# Fitting a Helical Minibinder to a Thioredoxin-Family Protein

How does a small helical protein hold a surface that is mostly greasy but edged with charge? The target is a bacterial thioredoxin-family protein, a fold known for redox chemistry at a CxxC motif, here C32 to C35. Near that motif, the target offers W31, C32, V68, A71, V74, A75, F80 and L82, which favor nonpolar partners. Beside them sit the acids D76 and E78, which favor positive charge, and exposed loop backbone that can take hydrogen bonds.

No experiment stands behind what follows: the structures and the effects on binding are all a model's predictions.

Target sequence: MTPLQRVHEHDLDRTLRRLGGVALVIITSQWCGACKLVKRALASVDDEALASAGLEPDALHLLELDAVESAGLVADLEVFHLPSMFVYRDGEYHAPLHAPARADALVDALARALAAPPVEPP

The binder has 77 residues. In the starting design, helix 1 lays M9, I13 and I16 on the greasy patch, while N17 hydrogen-bonds to the backbone of the target's V79. R24 pairs with D76, and helix 2 adds K34 and V38 near F80.

Starting binder: SEEDEEYVMLLQIIYINIDAAAKRGKLSKTILRKALKVLARMLKEMDESGEVDPEAKAKVKELYEKVKKMLEEIENQ

In silico complex, binder last:
């Protein structure tokens, strides 16, 4: 799994197209305690756990955007809580991600989301 | 406090969604109901905390009442 990268909404589409593969887009704020917990849980994810779940660690990208700086994206994705997480596949919206802030739960939720067909964005 | 700042940040998130929807001509019952659900949860959590700045709670309550009125206006059209 690649390290968490901070991105501004103006660069998001270009970044998603360049990276390809699977991107987990995480919308956060510095005043968000739950955001810290999810980021810690993601940092604890083991590449072997990802591989065991059928995920390619080197093709899984983590992108963080600040909710206030990226207000257009917040509105486009109808974000009403933080953290909010969204799965992109090959530069295209795939699904929202809902999971508790635990490494095993995040990996399981990601694998399930990717096994399902894409859903329509809000 | 950090807790009070988190509530202010969540209010900003709600304002962003409502303002964008209004400017796009897409202010809907769905968006307003989502906003009310979040605001109601915030007020409940603030009551249970006991350590929340009354000014922060008043701001949350004020937005809750404003959004509720907006929803009522749409429902009466």
């Amino acid at each position: 799994m690649t390290p968490l990268q901070r991105v501004h909404e103006h660069d998001l589409d270009r970044t998603l197209r360049r990276l390809g593969g699977v991107a987990l887009v995480i919308i956060t704020s510095q005043w968000c305690g739950a955001c810290k917990l999810v980021k810690r849980a993601l940092a604890s994810v083991d590449d072997e756990a990802l591989a065991s779940a059928g995920l390619e660690p080197d093709a899984l990208h983590l992108l963080e955007l600040d909710a206030v700086e990226s207000a257009g994206l917040v509105a486009d994705l109808e974000v009403f809580h933080l953290p909010s997480m969204f799965v992109y596949r090959d530069g295209e919206y795939h699904a929202p991600l809902h999971a508790p802030a635990r490494a095993d739960a995040l990996v399981d939720a990601l694998a399930r989301a990717l096994a399902a067909p894409p859903v329509e964005p809000p | 406090s950090e807790e009070d700042e988190e509530y202010v940040m969540l209010l900003q998130i709600i304002y962003i969604n409502i303002d964008a929807a209004a400017k796009r001509g897409k202010l809907s019952k769905t968006i307003l109901r989502k906003a009310l659900k979040v605001l109601a949860r915030m007020l409940k959590e603030m009551d249970e905390s006991g350590e929340v700045d009354p000014e922060a709670k008043a701001k949350v309550k004020e937005l809750y009442e404003k959004v509720k009125k907006m929803l009522e206006e749409i429902e009466n059209q």

Each mutant below is built on the running best at that point.

## N17L and T30R

How is the predicted thermodynamic favorability of binding affected by N17L with T30R? It goes up, and the pair becomes the running best. N17, on helix 1, gives up its hydrogen bond to V79's backbone; L17 instead packs against V74, A75, E78 and F80. On helix 2, T30 had no steady contact, while R30 forms a salt bridge with E78. Greasy contact and opposite charge probably both help, but the edits arrive together, so their shares are unknown.

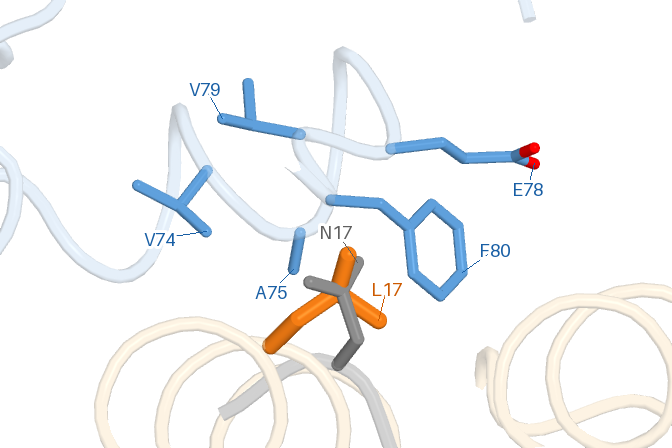
Close-up of N17L, old side chain gray and new one orange, with target residues V74, A75, E78, V79 and F80 in blue. Dashes in these pictures mark polar contacts in a single prediction; the discussion ignores those that don't recur across predictions.

## L17D and A35F

How is the L17D, A35F mutant predicted to stack up against the running best? Far behind it, so neither edit is kept. L17 was packed among V74, A75, E78 and F80; A35, on helix 2, only grazed F80. The model no longer settles on a trustworthy pose, so the new contacts can't be read. An acid placed near E78 and greasy neighbors is a likely problem, though A35F may share the blame.

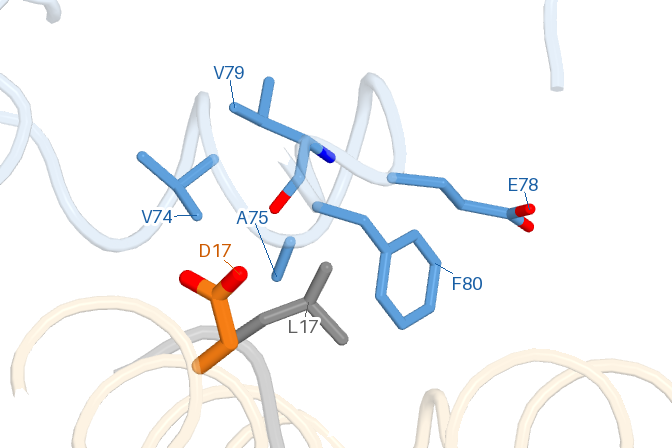
Close-up of L17D, laid onto the earlier design's pose, with target residues V74, A75, E78, V79 and F80.

## L36I and V67A

Is the mutant with L36I and V67A predicted to improve on the running best? No, it is roughly equal, and the running best stands. The binder's L36, on helix 2, and V67, on helix 3, have no steady contact with the target before or after the edits. V38 does lose its packing on F80, yet the prediction hardly moves. Small changes away from the interface plausibly matter little.

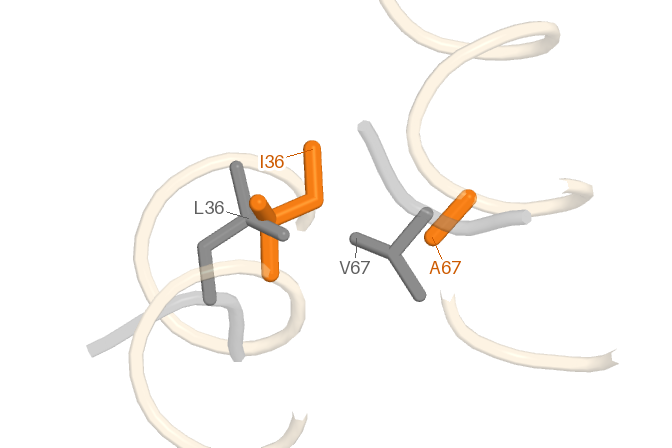
Close-up of L36I and V67A, with no target residue close enough to be drawn.

## K26A and V38K

Classify the predicted effect of K26A with V38K on binding: increased, decreased or unchanged? Decreased, so the running best stays. K26, in the loop between helices 1 and 2, loses its salt bridge with D76 when it becomes alanine. On helix 2, V38 packs on F80, but K38 hardly meets it. R24 gains a hydrogen bond to G72's backbone and K34 a salt bridge with E78, apparently too little to compensate for lost charge pairing and greasy contact.

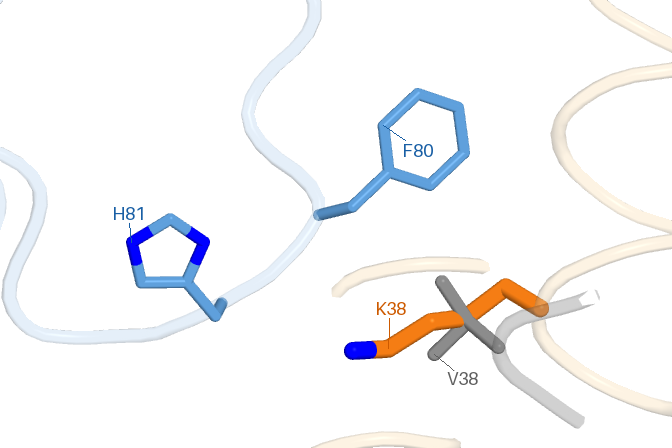
Close-up of V38K, with target residues F80 and H81.

## L17Y

Give a verdict on L17Y: tighter, looser or the same predicted binding? Much looser, and the edit is dropped. This mutant tests position 17 alone. L17 fills a spot among V74, A75, E78 and F80; with tyrosine there, the model finds no pose it can trust. Tyrosine is larger than leucine and carries a polar hydroxyl, so it may simply not fit.

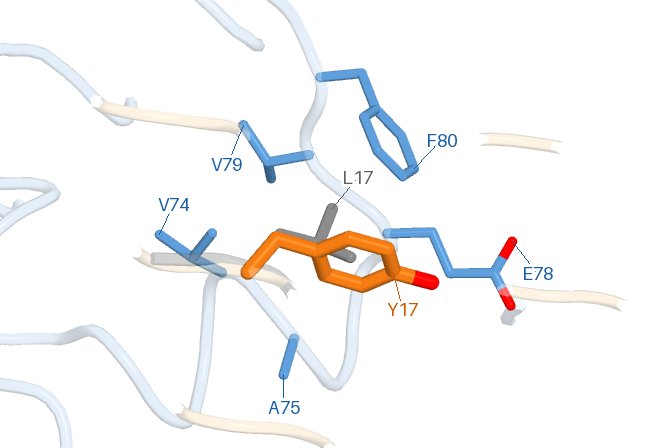
Close-up of L17Y, with target residues V74, A75, E78, V79 and F80.

## A20Y and A21Y

What do A20Y and A21Y together do to the predicted favorability of binding? It goes down sharply, and the running best is unchanged. Both residues sit late in helix 1. Y20 touches A71, G72 and A75 where A20 touched only A71, and Y21 packs on A75 and hydrogen-bonds to its backbone. Yet R24 and K26 both lose their salt bridges with D76. Two bulky rings probably disturb the charged contacts nearby, so more contact here is not better binding.

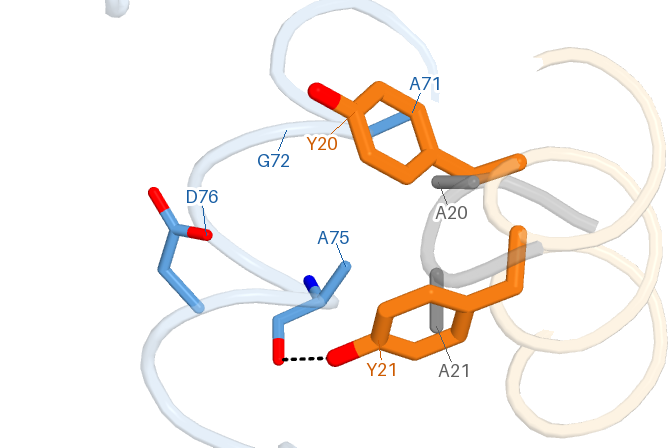
Close-up of A20Y and A21Y, with target residues A71, G72, A75 and D76.

## M9I and A20N

Where does the mutant with M9I and A20N stand against the running best in predicted binding? Far behind, so it is set aside. M9, early in helix 1, packs on C32 and L82; I9 packs on W31 instead. A20 leaves A71 as N20 moves to A75, and K26 loses its salt bridge with D76. Polar asparagine is a doubtful replacement on a greasy surface, but the pair can't show which edit does the damage.

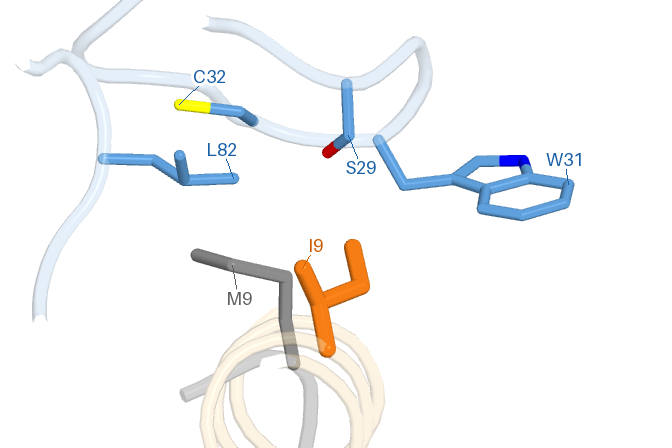
Close-up of M9I, with target residues S29, W31, C32 and L82.

## R24M and I31A

Would R24M plus I31A be a predicted improvement on the running best? No, it is a large step backward, and neither edit is carried on. R24, near the end of helix 1, packs on G72 and pairs with D76; I31, on helix 2, packs on E78. The mutant yields no dependable pose. Methionine has no charge to offer D76, and alanine leaves less surface at position 31, so either loss could contribute.

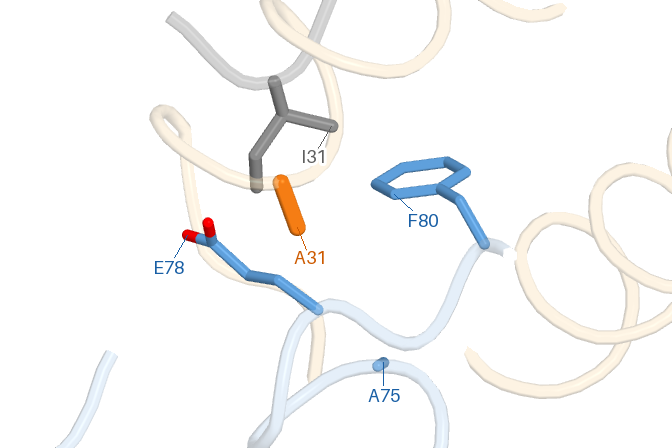
Close-up of I31A, with target residues A75, E78 and F80.

## A21I and K34P

Is predicted binding increased, decreased or unchanged by A21I with K34P? Decreased, severely, and the running best remains. A21, on helix 1, only brushes A75, while K34, on helix 2, packs on F80. The model can't place this mutant confidently. Proline tends to disrupt helices, which makes K34P a strong suspect, but the added bulk of I21 is not cleared.

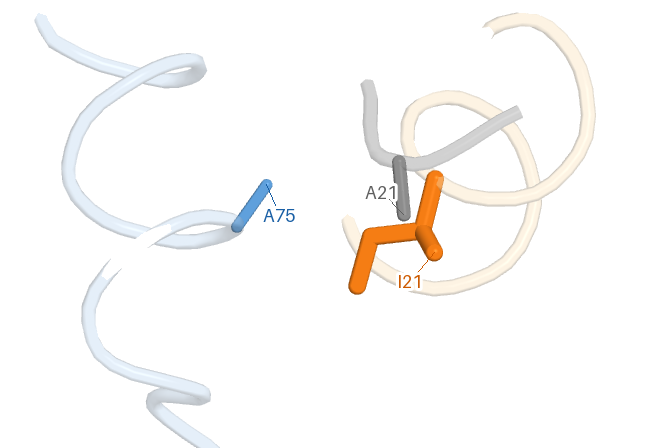
Close-up of A21I, laid onto the earlier design's pose, with target residue A75.

## A35W

Tighter, looser or the same: what is the predicted verdict on A35W? Looser by a wide margin, so A35 stays. This time position 35 changes alone. The small alanine on helix 2 lies just at the edge of F80, and tryptophan leaves the model without a reliable pose. The likely reason is size: there may be no room for so large a ring.

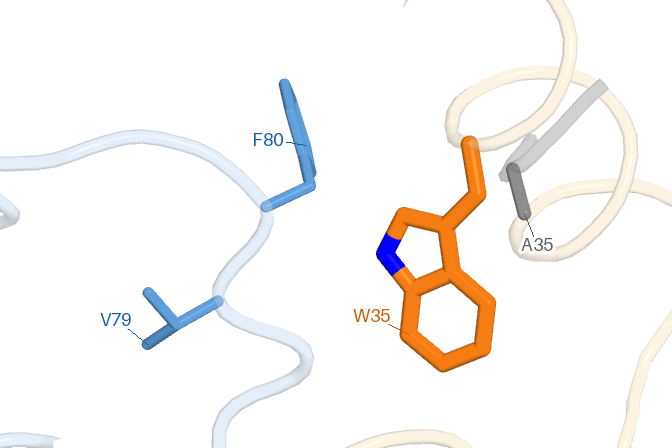
Close-up of A35W, with target residues V79 and F80.

## R24N

Does R24N make binding more or less favorable, as predicted? Less favorable, and the edit is not kept. R24 packs on G72 and forms a salt bridge with D76. N24 loses the salt bridge and has only slight contact with G72. Asparagine is shorter and uncharged, so it can't replace arginine's attraction to the acid. As a single edit, this ties the loss to position 24.

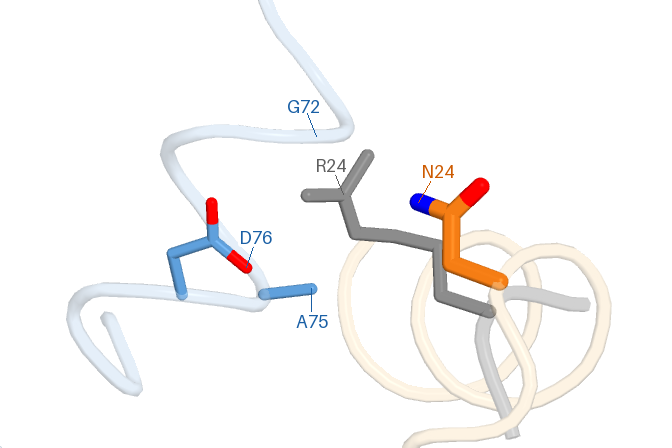
Close-up of R24N, with target residues G72, A75 and D76.

## R24H and K34F

Set against the running best, how does the R24H, K34F mutant fare in predicted binding? It falls far behind, and the running best holds. F34 packs on V74, A75, E78, V79 and F80, where K34 met only F80. But the binder shifts: I16 leaves A71 and V74, L17 leaves V74, and H24 has no steady contact in place of R24's salt bridge with D76. The large ring may displace helix 1, though the lost arginine matters too.

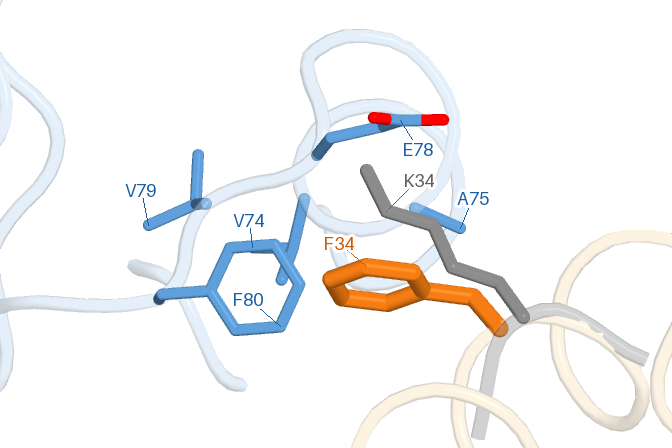
Close-up of K34F, the old binder laid onto the new pose, with target residues V74, A75, E78, V79 and F80.

## K34S and V38T

Should the K34S, V38T mutant be expected to improve on the running best? No, the prediction is a step backward, and both edits are dropped. They sit on helix 2, facing F80. S34 still packs on that ring, but T38 barely reaches it where V38 packed. The shorter serine and more polar threonine probably offer F80 a poorer surface, with the two effects unseparated.

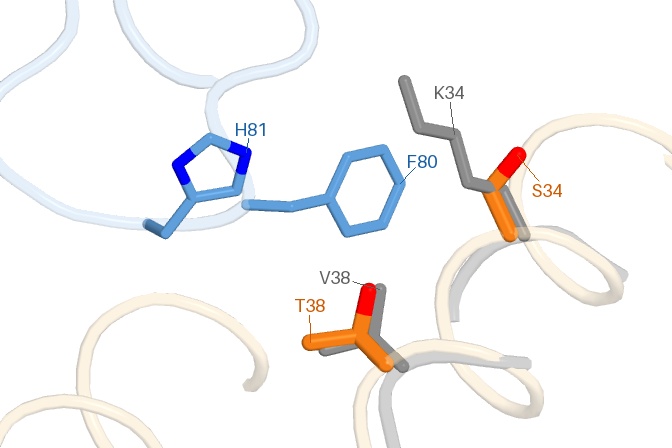
Close-up of K34S and V38T, with target residues F80 and H81.

## L10Q and I13V

Does L10Q with I13V leave predicted binding increased, decreased or unchanged? Increased, and this mutant becomes the running best. Both edits lie on helix 1. L10 packs on H81; Q10 keeps that contact and adds a side-chain hydrogen bond to F80's backbone. I13 packs on V79 and L82, while V13 also meets F80 and H81. A polar group beside exposed backbone and a trimmer greasy one may both suit the loop, but the credit can't be divided.

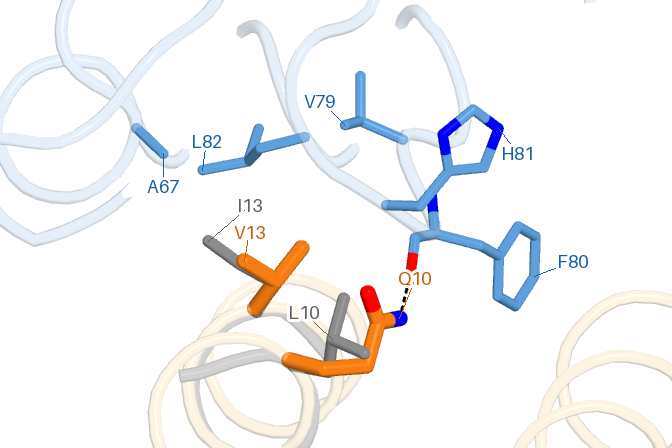
Close-up of L10Q and I13V, with target residues A67, V79, F80, H81 and L82.

## E6D

What is the predicted verdict on E6D: tighter, looser or the same? About the same, so the running best stays. E6, near the start of helix 1, lightly touches the target's G33 and A34; D6 has no steady contact. Q10 also loses its hydrogen bond to F80's backbone, and the contacts don't explain why that costs so little. The edit itself keeps the negative charge and shortens a side chain that was doing little.

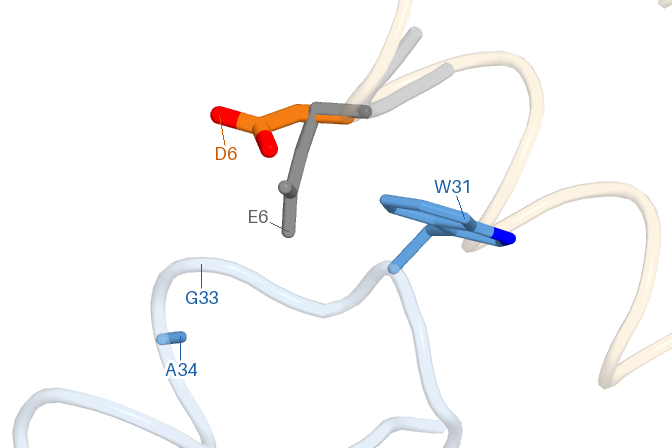
Close-up of E6D, with target residues W31, G33 and A34.

## M9I and I14E

Which way does predicted favorability move with M9I and I14E? Down, and steeply, so neither is kept. M9 packs on C32 and L82, and I14, also on helix 1, just touches F80. No confident placement emerges for the mutant. A charged glutamate close to F80 is a plausible fault, but M9I comes with it, so isoleucine at position 9 is still untested alone.

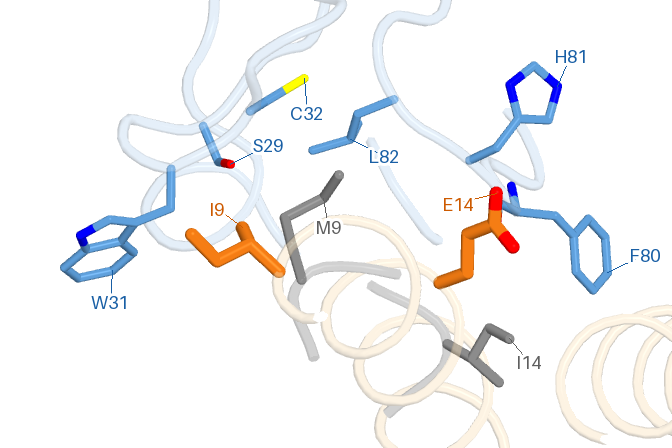
Close-up of M9I and I14E, laid onto the earlier design's pose, with target residues S29, W31, C32, F80, H81 and L82.

## M9V

How does the M9V mutant compare with the running best in predicted binding? It comes out ahead and takes over. V9 keeps M9's contacts with C32 and L82 and adds W31. V13 and V38 lose their packing on F80, yet the prediction still favors the edit. A compact greasy side chain seems to suit this spot, and here the gain belongs to position 9 alone.

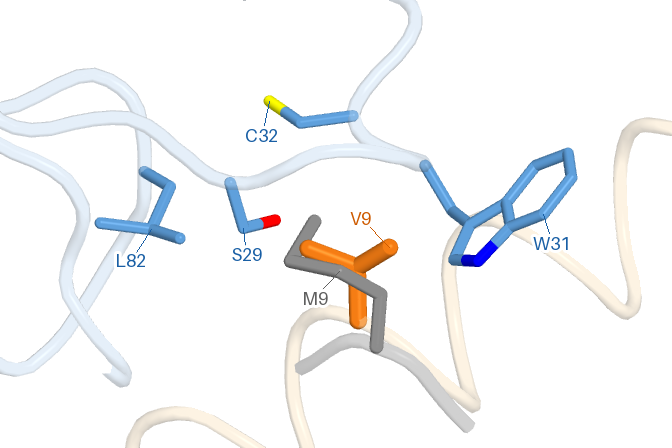
Close-up of M9V, with target residues S29, W31, C32 and L82.

## Q12E and V38L

Is the Q12E, V38L mutant predicted to be better than the running best? No, roughly equal, so it isn't carried forward. On helix 1, Q12 brushes S29 and V68, while E12 hydrogen-bonds to S29. On helix 2, L38 packs on F80, which V38 only grazes. V9 loses W31 in exchange, which may offset the gains.

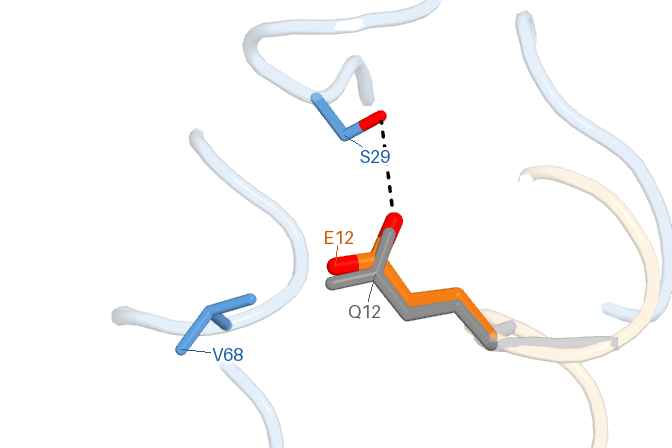
Close-up of Q12E, with target residues S29 and V68.

## Q12E and I14L

Would you class the predicted effect of Q12E with I14L as increased, decreased or unchanged binding? Unchanged, near enough, and the running best remains. E12 again hydrogen-bonds to S29. L14 packs on F80, where I14 barely met it, and I31 reaches F80 as well. The contacts don't explain why these additions bring no clear gain.

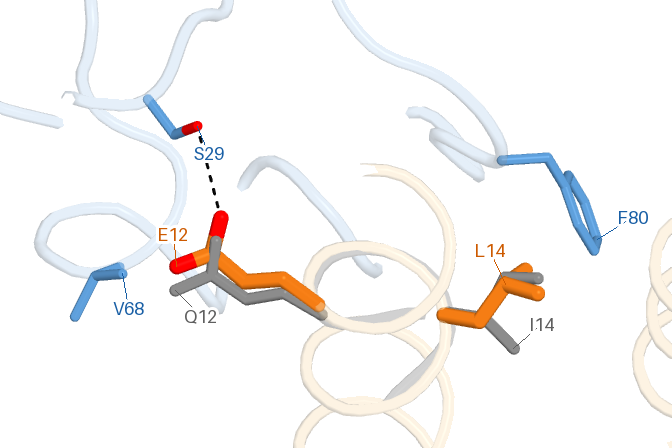
Close-up of Q12E and I14L, with target residues S29, V68 and F80.

## The final design

The overall best is the M9V mutant, which carries N17L, T30R, L10Q, I13V and M9V. It is predicted to bind far better than the starting design, in a confidently modeled pose.

Final binder: SEEDEEYVVQLQVIYILIDAAAKRGKLSKRILRKALKVLARMLKEMDESGEVDPEAKAKVKELYEKVKKMLEEIENQ

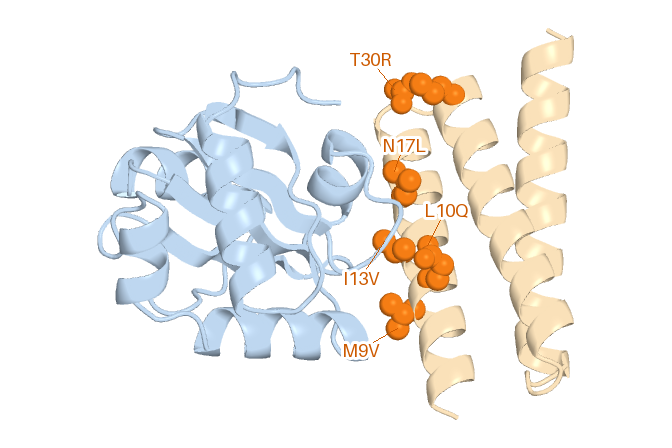
The whole final complex, target pale blue and binder pale orange, with side chains that differ from the start as orange spheres.

## What this target wants from a binder

The predictions favor a greasy stripe along helix 1. V9 meets W31, C32 and L82; V13 meets L82; I16 lies over A67, V68, A71 and V74; and L17 packs among V74, A75, E78 and F80. Position 17 looks demanding: leucine arrives with a gain, tyrosine alone is far worse, and aspartate is far worse in a pair. Position 9 accepts valine, while isoleucine fails only in company. Q10 adds a polar contact with F80's backbone, though its own contribution is unproven.

Around that stripe, the predictions favor positive charge facing the acids. R24 pairs with D76, and losing it alone weakens predicted binding. K26 also pairs with D76 and R30 with E78, but neither is tested by itself.

Where the helices run close to the target, small is safer. Tryptophan at position 35 is far worse alone, and larger residues at 20 and 21 appear only in failing pairs. At 34, lysine packs on F80, and proline, phenylalanine and serine all occur in weaker pairs. At 38, greasy valine or leucine looks preferable to lysine or threonine, again from paired edits. Above all, a new contact is worth having only if it leaves the greasy stripe and the salt bridges in place.